Q: The target is a bacterial HTH ArsR-type domain-containing protein: MSLVSDDQLERAASIFRAAGDVSRLKLLHRLSDGEWCVTELAEAAGVGLSTVSQQLRLLRAERIVARRRAGKHIFYSLADAHVSDLIHSAIEHAAEPHSHDRHDDTDGA

The starting binder is a nanobody, numbered sequentially rather than by an antibody scheme: DVQLQESGGGLVQAGGSLRLSCAASGSVSDFPSMGWWRQAPGKEREFVARIIGAKTPQLADSVKGRFTISIDSAENTLALQMNRLKPEDTAVYYCFAALSRMYWGQGTQVTVSS

Structure prediction before any mutation:
């Protein structure tokens, strides 16, 4: 068992806070399929370019998203395979059946 | 202004194939991304496929292995080859090109009968 520093845990918490939003998760899920330009990301998220640019700036500051320039074009992607695995695992887990945890809250009326 | 025109839609039986084309008023290499979205009746639009920088294809999981996207350099068009079509592929297919904004074609109907 390896020791985990408080600094390491703080950085992990910051990553979860940055990704812990449906709008940002939509972006991250789209980015898991390769590189995308900002215009495409805005269209997929159903929001304006300025909003997506702010979200991408946040995600880049946390090293969750990377930016690459190719000539006059700018593309965004997930920063690395660890981030990609994190996003896929979270979404896959959320899609798992709830049969053993299912509760019916309609009988409270 | 970028103008996009789809062609190649139609009616086909399940298991069949169709090839969609998208003609662009500018060079297809000028767009960071071109591709296809589709919209089935009563559903939201969904991503189908795109090509990045006229070079790298990406496809939605629901169509991987059945659809292929490519550039036809001789005709300056984007093409979507759709094989092993299923009734759930029935939709209006819209070509897009991403630049300073999204440009969309008018759409072409694809109907897959069972």
């Amino acid at each position: 068992m390896s020791l985990v520093s408080d600094d390491q845990l703080e950085r992990a918490a910051s990553i979860f806070r940055a990704a812990g939003d449906v709008s940002r998760l939509k972006l991250l899920h789209r980015l898991s399929d390769g590189e995308w330009c900002v215009t495409e990301l805005a269209e997929a998220a159903g929001v304006g370019l300025s909003t997506v640019s702010q979200q991408l700036r946040l995600l880049r500051a946390e090293r969750i998203v990377a930016r690459r320039r190719a000539g006059k074009h700018i593309f965004y992607s997930l920063a690395d395979a660890h981030v990609s695995d994190l996003i896929h695992s979270a979404i896959e887990h959320a899609a798992e059946p709830h049969s053993h945890d299912r509760h019916d809250d309609t009988d409270g009326a | 202004d970028v103008q996009l025109q789809e062609s190649g839609g139609g009616l086909v039986q399940a298991g069949g194939s169709l090839r969609l084309s998208c003609a662009a008023s500018g060079s297809v290499s000028d767009f960071p991304s071109m591709g296809w979205w589709r919209q089935a009746p009563g559903k939201e639009r969904e991503f189908v496929a795109r090509i990045i920088g006229a070079k790298t294809p990406q496809l939605a999981d629901s169509v991987k292995g059945r659809f292929t996207i490519s550039i036809d350099s001789a005709e300056n068009t984007l093409a979507l080859q759709m094989n092993r079509l299923k009734p759930e592929d029935t939709a209006v297919y819209y070509c897009f090109a991403a630049l300073s904004r999204m440009y969309w074609g008018q759409g072409t109907q694809v109907t897959v009968s069972s």

Where do they meet?

A: The site spans the target's loop from D33 to C37, helix residues T39, E40 and E43, and a patch formed by K72, H73 and F75. The binder's S33 and R50 make polar contacts with target E40, its F47 and R50 rest against W36, and its CDR3 lies along the helix. All structures and outcomes here are computed predictions, not laboratory measurements.

Q: What does I52K + L99Y, in CDR2 and CDR3, do?

A: Computed binding goes down sharply, and the starting design remains the current lead. Binder I52 had packed against target F75, and the backbone of L99 had hydrogen-bonded to T39. The mutant has no reliable pose. A charged lysine may suit that aromatic surface poorly, but either edit could be responsible.

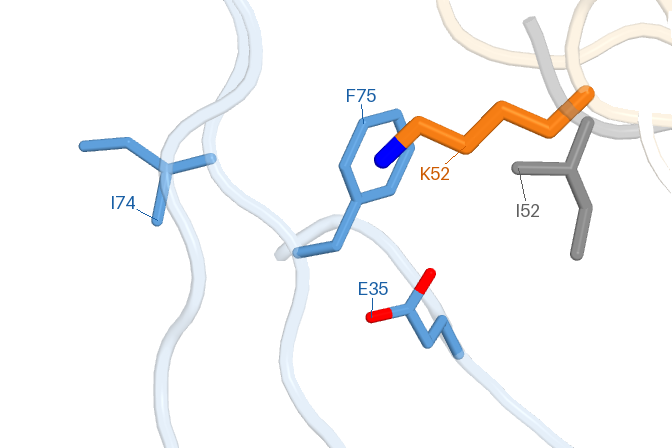
I52K, overlaid on the earlier pose near target E35, I74 and F75, with the old side chain gray, the new one orange and target residues blue. Dashes in these pictures mark polar contacts in a single prediction; the description keeps to bonds found in a majority of the models.

Q: And Q58N, in CDR2?

A: It outperforms the start in silico and becomes the current lead. Binder Q58 hydrogen-bonded to the backbone of target D33, whereas N58 bonds to its side chain. The shorter amide plausibly sits at a good distance from that carboxylate.

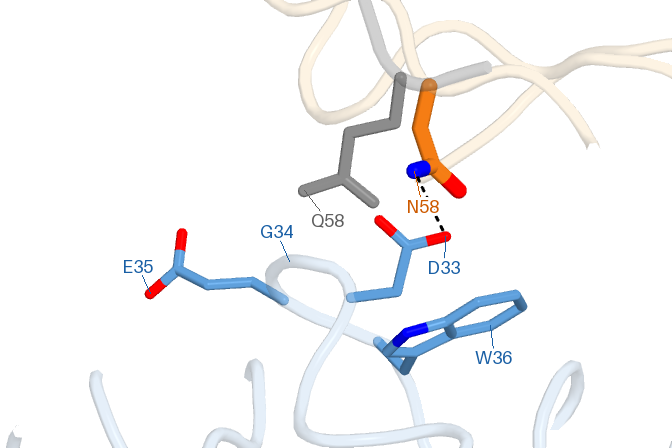
Q58N beside target D33, G34, E35 and W36.

Q: How does F31R + F96L, in CDR1 and CDR3, fare?

A: It underperforms the current lead badly in silico. Binder F31 only grazed target H73, and F96 only grazed E40, yet the mutant cannot be placed with confidence. Such faint contacts do not explain the drop.

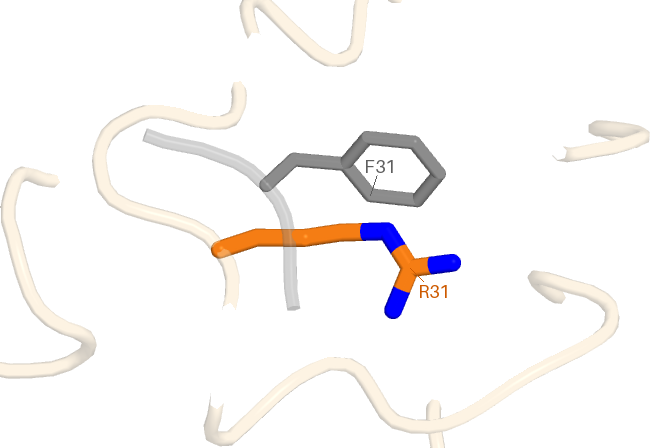
F31R, with no target residue close enough to draw.

Q: What about P32N + S100E, also in CDR1 and CDR3?

A: Computed binding goes up, so both edits join the current lead. Binder N32 keeps proline's packing against target C37, H73 and F75, and its amide adds a hydrogen bond to H73. E100, like the serine, only brushes T39 and L49. Binder D30 trades a backbone hydrogen bond to H73 for a salt bridge with K72, while S33 stops packing against E40. The new polar contacts may help, but neither edit is isolated.

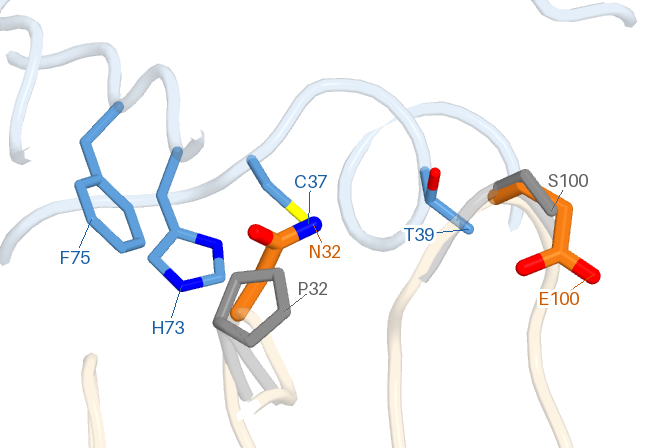
P32N + S100E with target C37, T39, H73 and F75.

Q: What happens with S29G + F96L, in the same loops?

A: This mutant underperforms in silico and is dropped. Binder position 29 skims target H73 either way, and L96 loses phenylalanine's faint contact with E40. Glycine might loosen CDR1, or the ring at 96 might support CDR3, but the contacts settle neither idea.

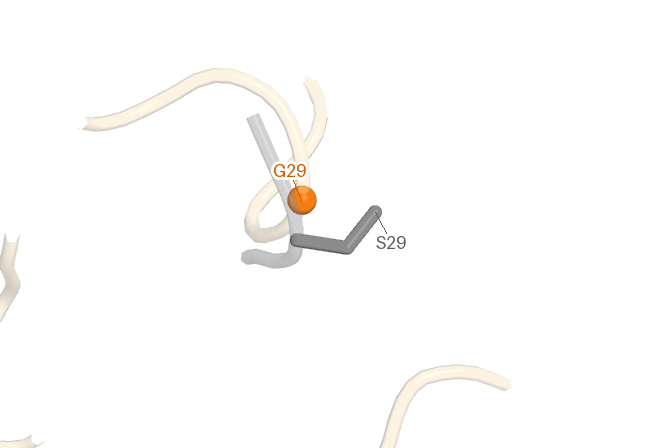
S29G, with no target residue within drawing range.

Q: And R50F + L59V, both in CDR2?

A: Computed binding goes down steeply, and the current lead stands. Binder R50 had formed a salt bridge with target E40, hydrogen-bonded to the E35 backbone and leaned on W36, while L59 hardly reached D33. No dependable pose remains. Phenylalanine offers neither charge nor a donor, making R50F the likelier cause.

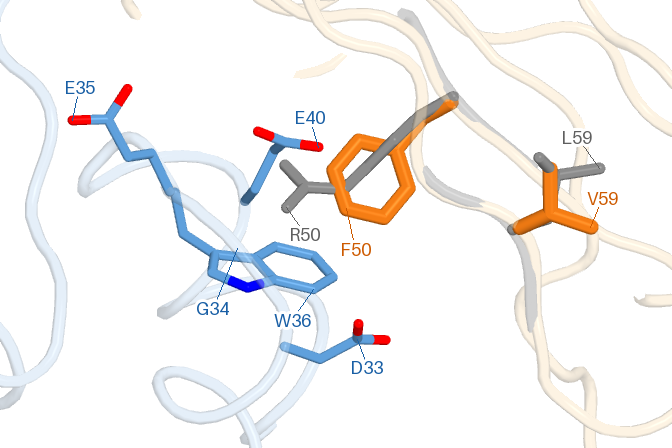
R50F + L59V, overlaid on the earlier pose near target D33 through W36 and E40.

Q: What does R101Y do in CDR3?

A: It underperforms the current lead in silico. Both side chains only graze target T39, though binder N32 also stops packing against H73. Losing a positive charge near an acidic helix might matter, but no direct contact shows that.

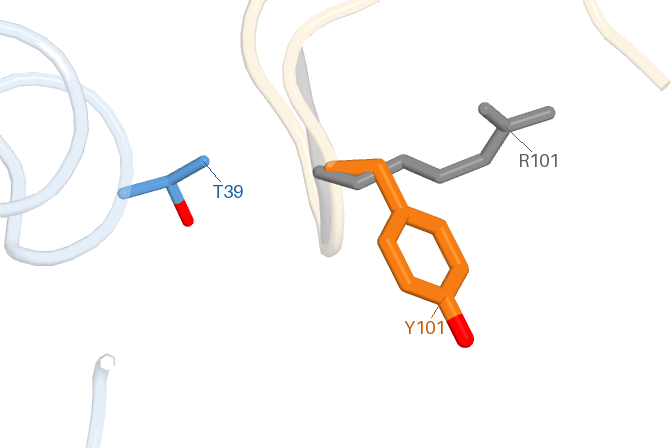
R101Y near target T39.

Q: How about S29N + D30F, in CDR1?

A: Computed binding is essentially unchanged, so the current lead stays. Binder position 29 still just skims target H73. F30 replaces the salt bridge to K72 with packing, perhaps a fair exchange because lysine's long carbon chain can accommodate a ring.

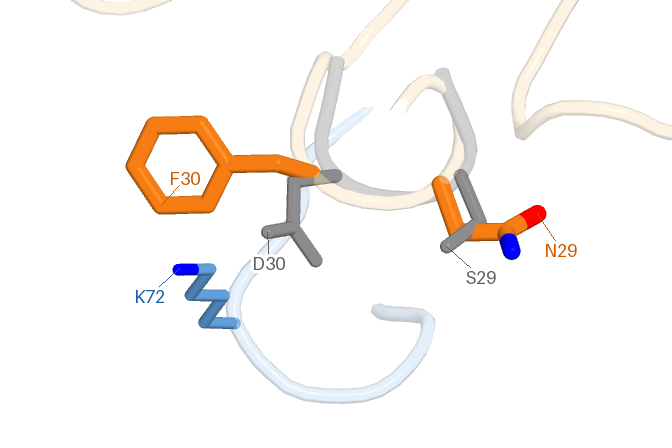
S29N + D30F near target K72.

Q: And L99F, in CDR3?

A: It ties with the current lead in silico and is not kept. The binder's backbone hydrogen bond to target T39 survives, and the ring adds packing against K72 and H73. Extra contact brings no evident predicted benefit here.

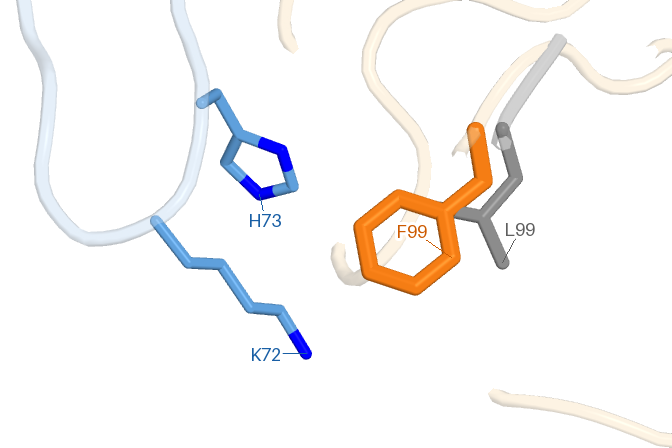
L99F beside target K72 and H73.

Q: What comes of F31M + R50L, in CDR1 and CDR2?

A: Computed binding goes down a long way, and the mutant is discarded. Its pose is uncertain. Binder F31 had little contact with target H73, but leucine cannot reproduce R50's bonds to E40 and the E35 backbone. A second nonpolar replacement with this outcome suggests that position 50 needs its charge, although both come with another edit.

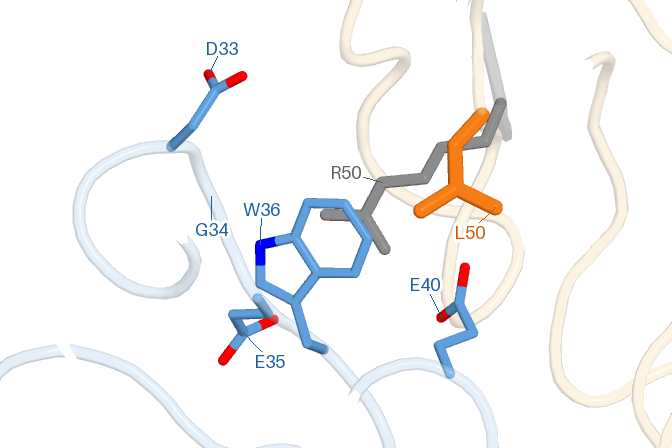
R50L, overlaid on the earlier pose near target D33 through W36 and E40.

Q: What about S33Y + L99T, in CDR1 and CDR3?

A: In silico it underperforms by a wide margin and is set aside. Binder S33 had hydrogen-bonded to target E40, and the L99 backbone to T39, but now no trustworthy pose emerges. Threonine retains the backbone groups, so crowding by tyrosine in a serine-sized space is a plausible, unproven cause.

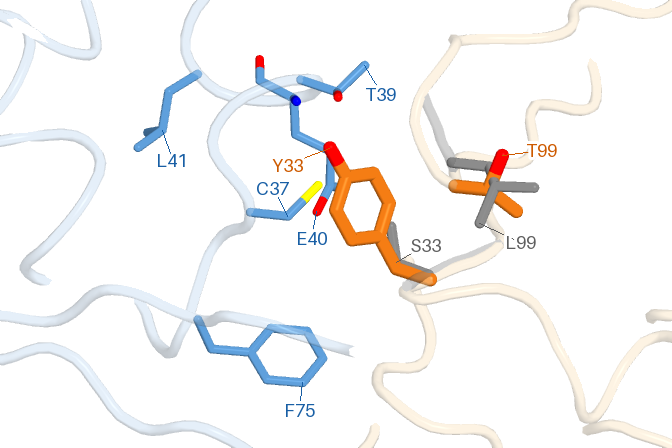
S33Y + L99T, overlaid on the earlier pose near target C37, T39, E40, L41 and F75.

Q: And N32I + M102T, in those same loops?

A: The current lead stays, because computed binding goes down heavily. Binder I32 still packs against target C37, H73 and F75, but loses the hydrogen bond. The shorter T102 keeps E43 while letting go of T39 and E40. The binder also loses its D30 salt bridge and N58 hydrogen bond, and its D61 approaches the similarly charged target D33. A new hydrogen bond from binder W104 to E43 apparently cannot compensate.

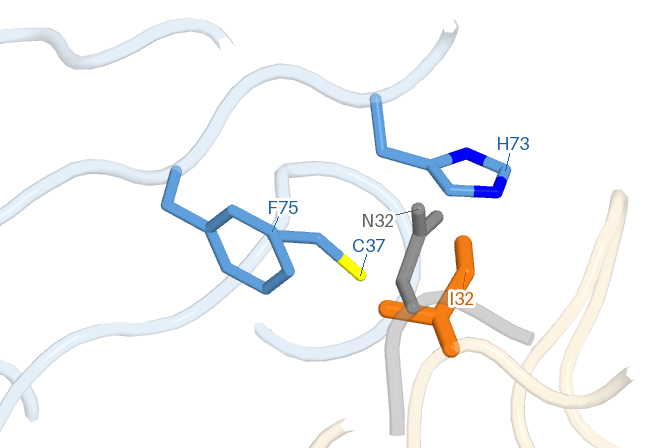
N32I against target C37, H73 and F75.

Q: How does I52V + N58S, in CDR2, compare?

A: Computed binding holds level, and neither edit is adopted. Binder V52 still packs against target F75, S58 scarcely reaches D33, and A98 stops packing against E40. A smaller hydrophobe appears adequate at 52, and the hydrogen bond from 58 seems dispensable in this combination.

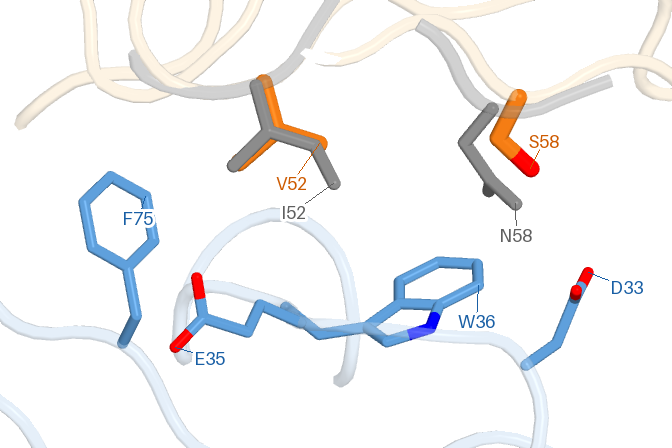
I52V + N58S with target D33, E35, W36 and F75.

Q: What does F31S + G53L do, in CDR1 and CDR2?

A: The mutant outperforms in silico and takes over as the current lead. Binder G53 hardly met target F75, whereas L53 packs against both H73 and F75. Position 31 still only grazes H73, and N32 gives up its packing there. Leucine covering two rings is the natural explanation, though F31S may contribute.

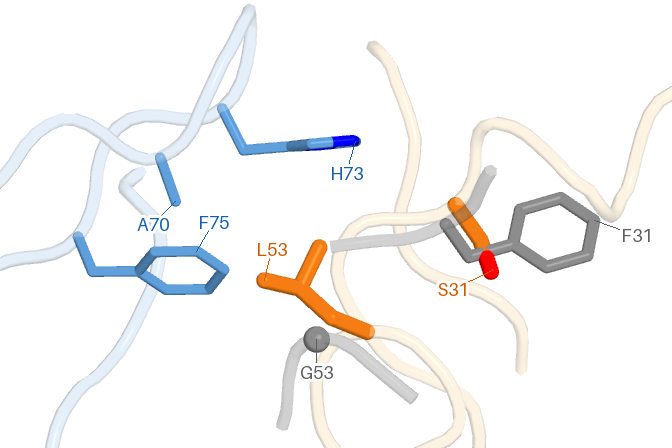
F31S + G53L with target A70, H73 and F75.

Q: And L99V, in CDR3?

A: There is no real change in computed binding, so leucine stays. Binder V99 keeps the backbone hydrogen bond to target T39. Together with L99F, this suggests the backbone matters more than side-chain size.

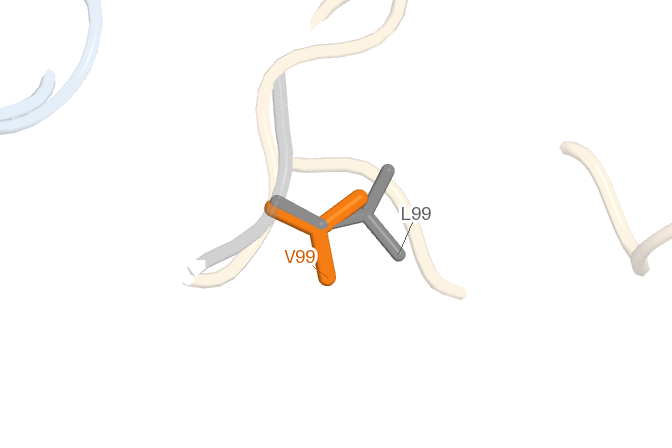
L99V, with no target residue near enough to show.

Q: What about D30S + R50K, in CDR1 and CDR2?

A: It matches the current lead in silico without replacing it. Binder K50 preserves arginine's contacts with target E35, W36 and E40, and also packs against E40, supporting the idea that a long positive side chain is what counts. S30 gives up the salt bridge and packing with K72, only brushing it and H73. Binder N58 shifts its hydrogen bond to the D33 backbone.

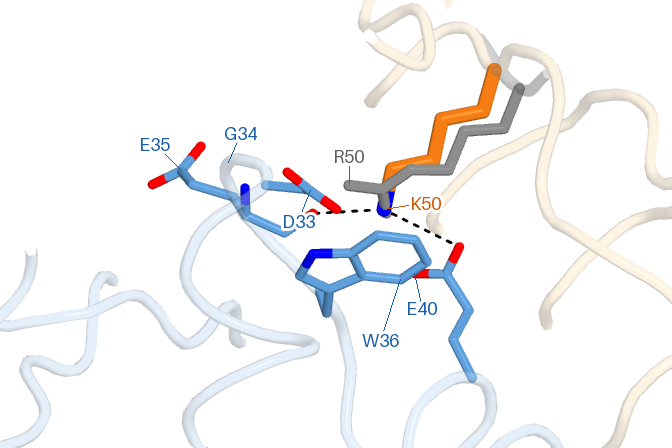
R50K with target D33 through W36 and E40.

Q: Which design comes out best overall?

A: The one carrying F31S + P32N + G53L + Q58N + S100E, which far outperforms the start in silico and has a confidently predicted interface: DVQLQESGGGLVQAGGSLRLSCAASGSVSDSNSMGWWRQAPGKEREFVARIILAKTPNLADSVKGRFTISIDSAENTLALQMNRLKPEDTAVYYCFAALERMYWGQGTQVTVSS

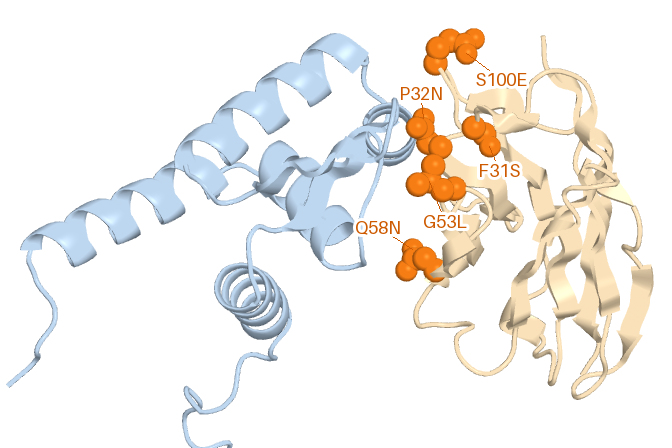
The whole final complex, with the target pale blue, the binder pale orange and side chains that differ from the start as orange spheres.

Q: What does this target want from a binder?

A: Around target E40, the predictions favor a long positive side chain at binder position 50 and a small hydrogen-bonding one at 33. Over target H73 and F75, they favor aliphatic side chains at 52 and 53, with an amide at 32 that both packs and hydrogen-bonds. Asparagine at 58 suits target D33, though serine appears tolerable.

Along the target's helix, the favored design uses the backbone of binder 99 to hold T39 and the long M102 to cover T39, E40 and E43. Its framework residues F47, W37 and W104 pack against target W36, A44 and E43, respectively, but no mutant tests them. Binder positions 30 and 99 allow some variety.

The predictions argue against tyrosine at binder position 101. They also caution against a nonpolar residue at 50, bulk at 33, charge at 52, leucine at 96, and losing the amide at 32 while shortening 102, although those warnings all rest on paired edits.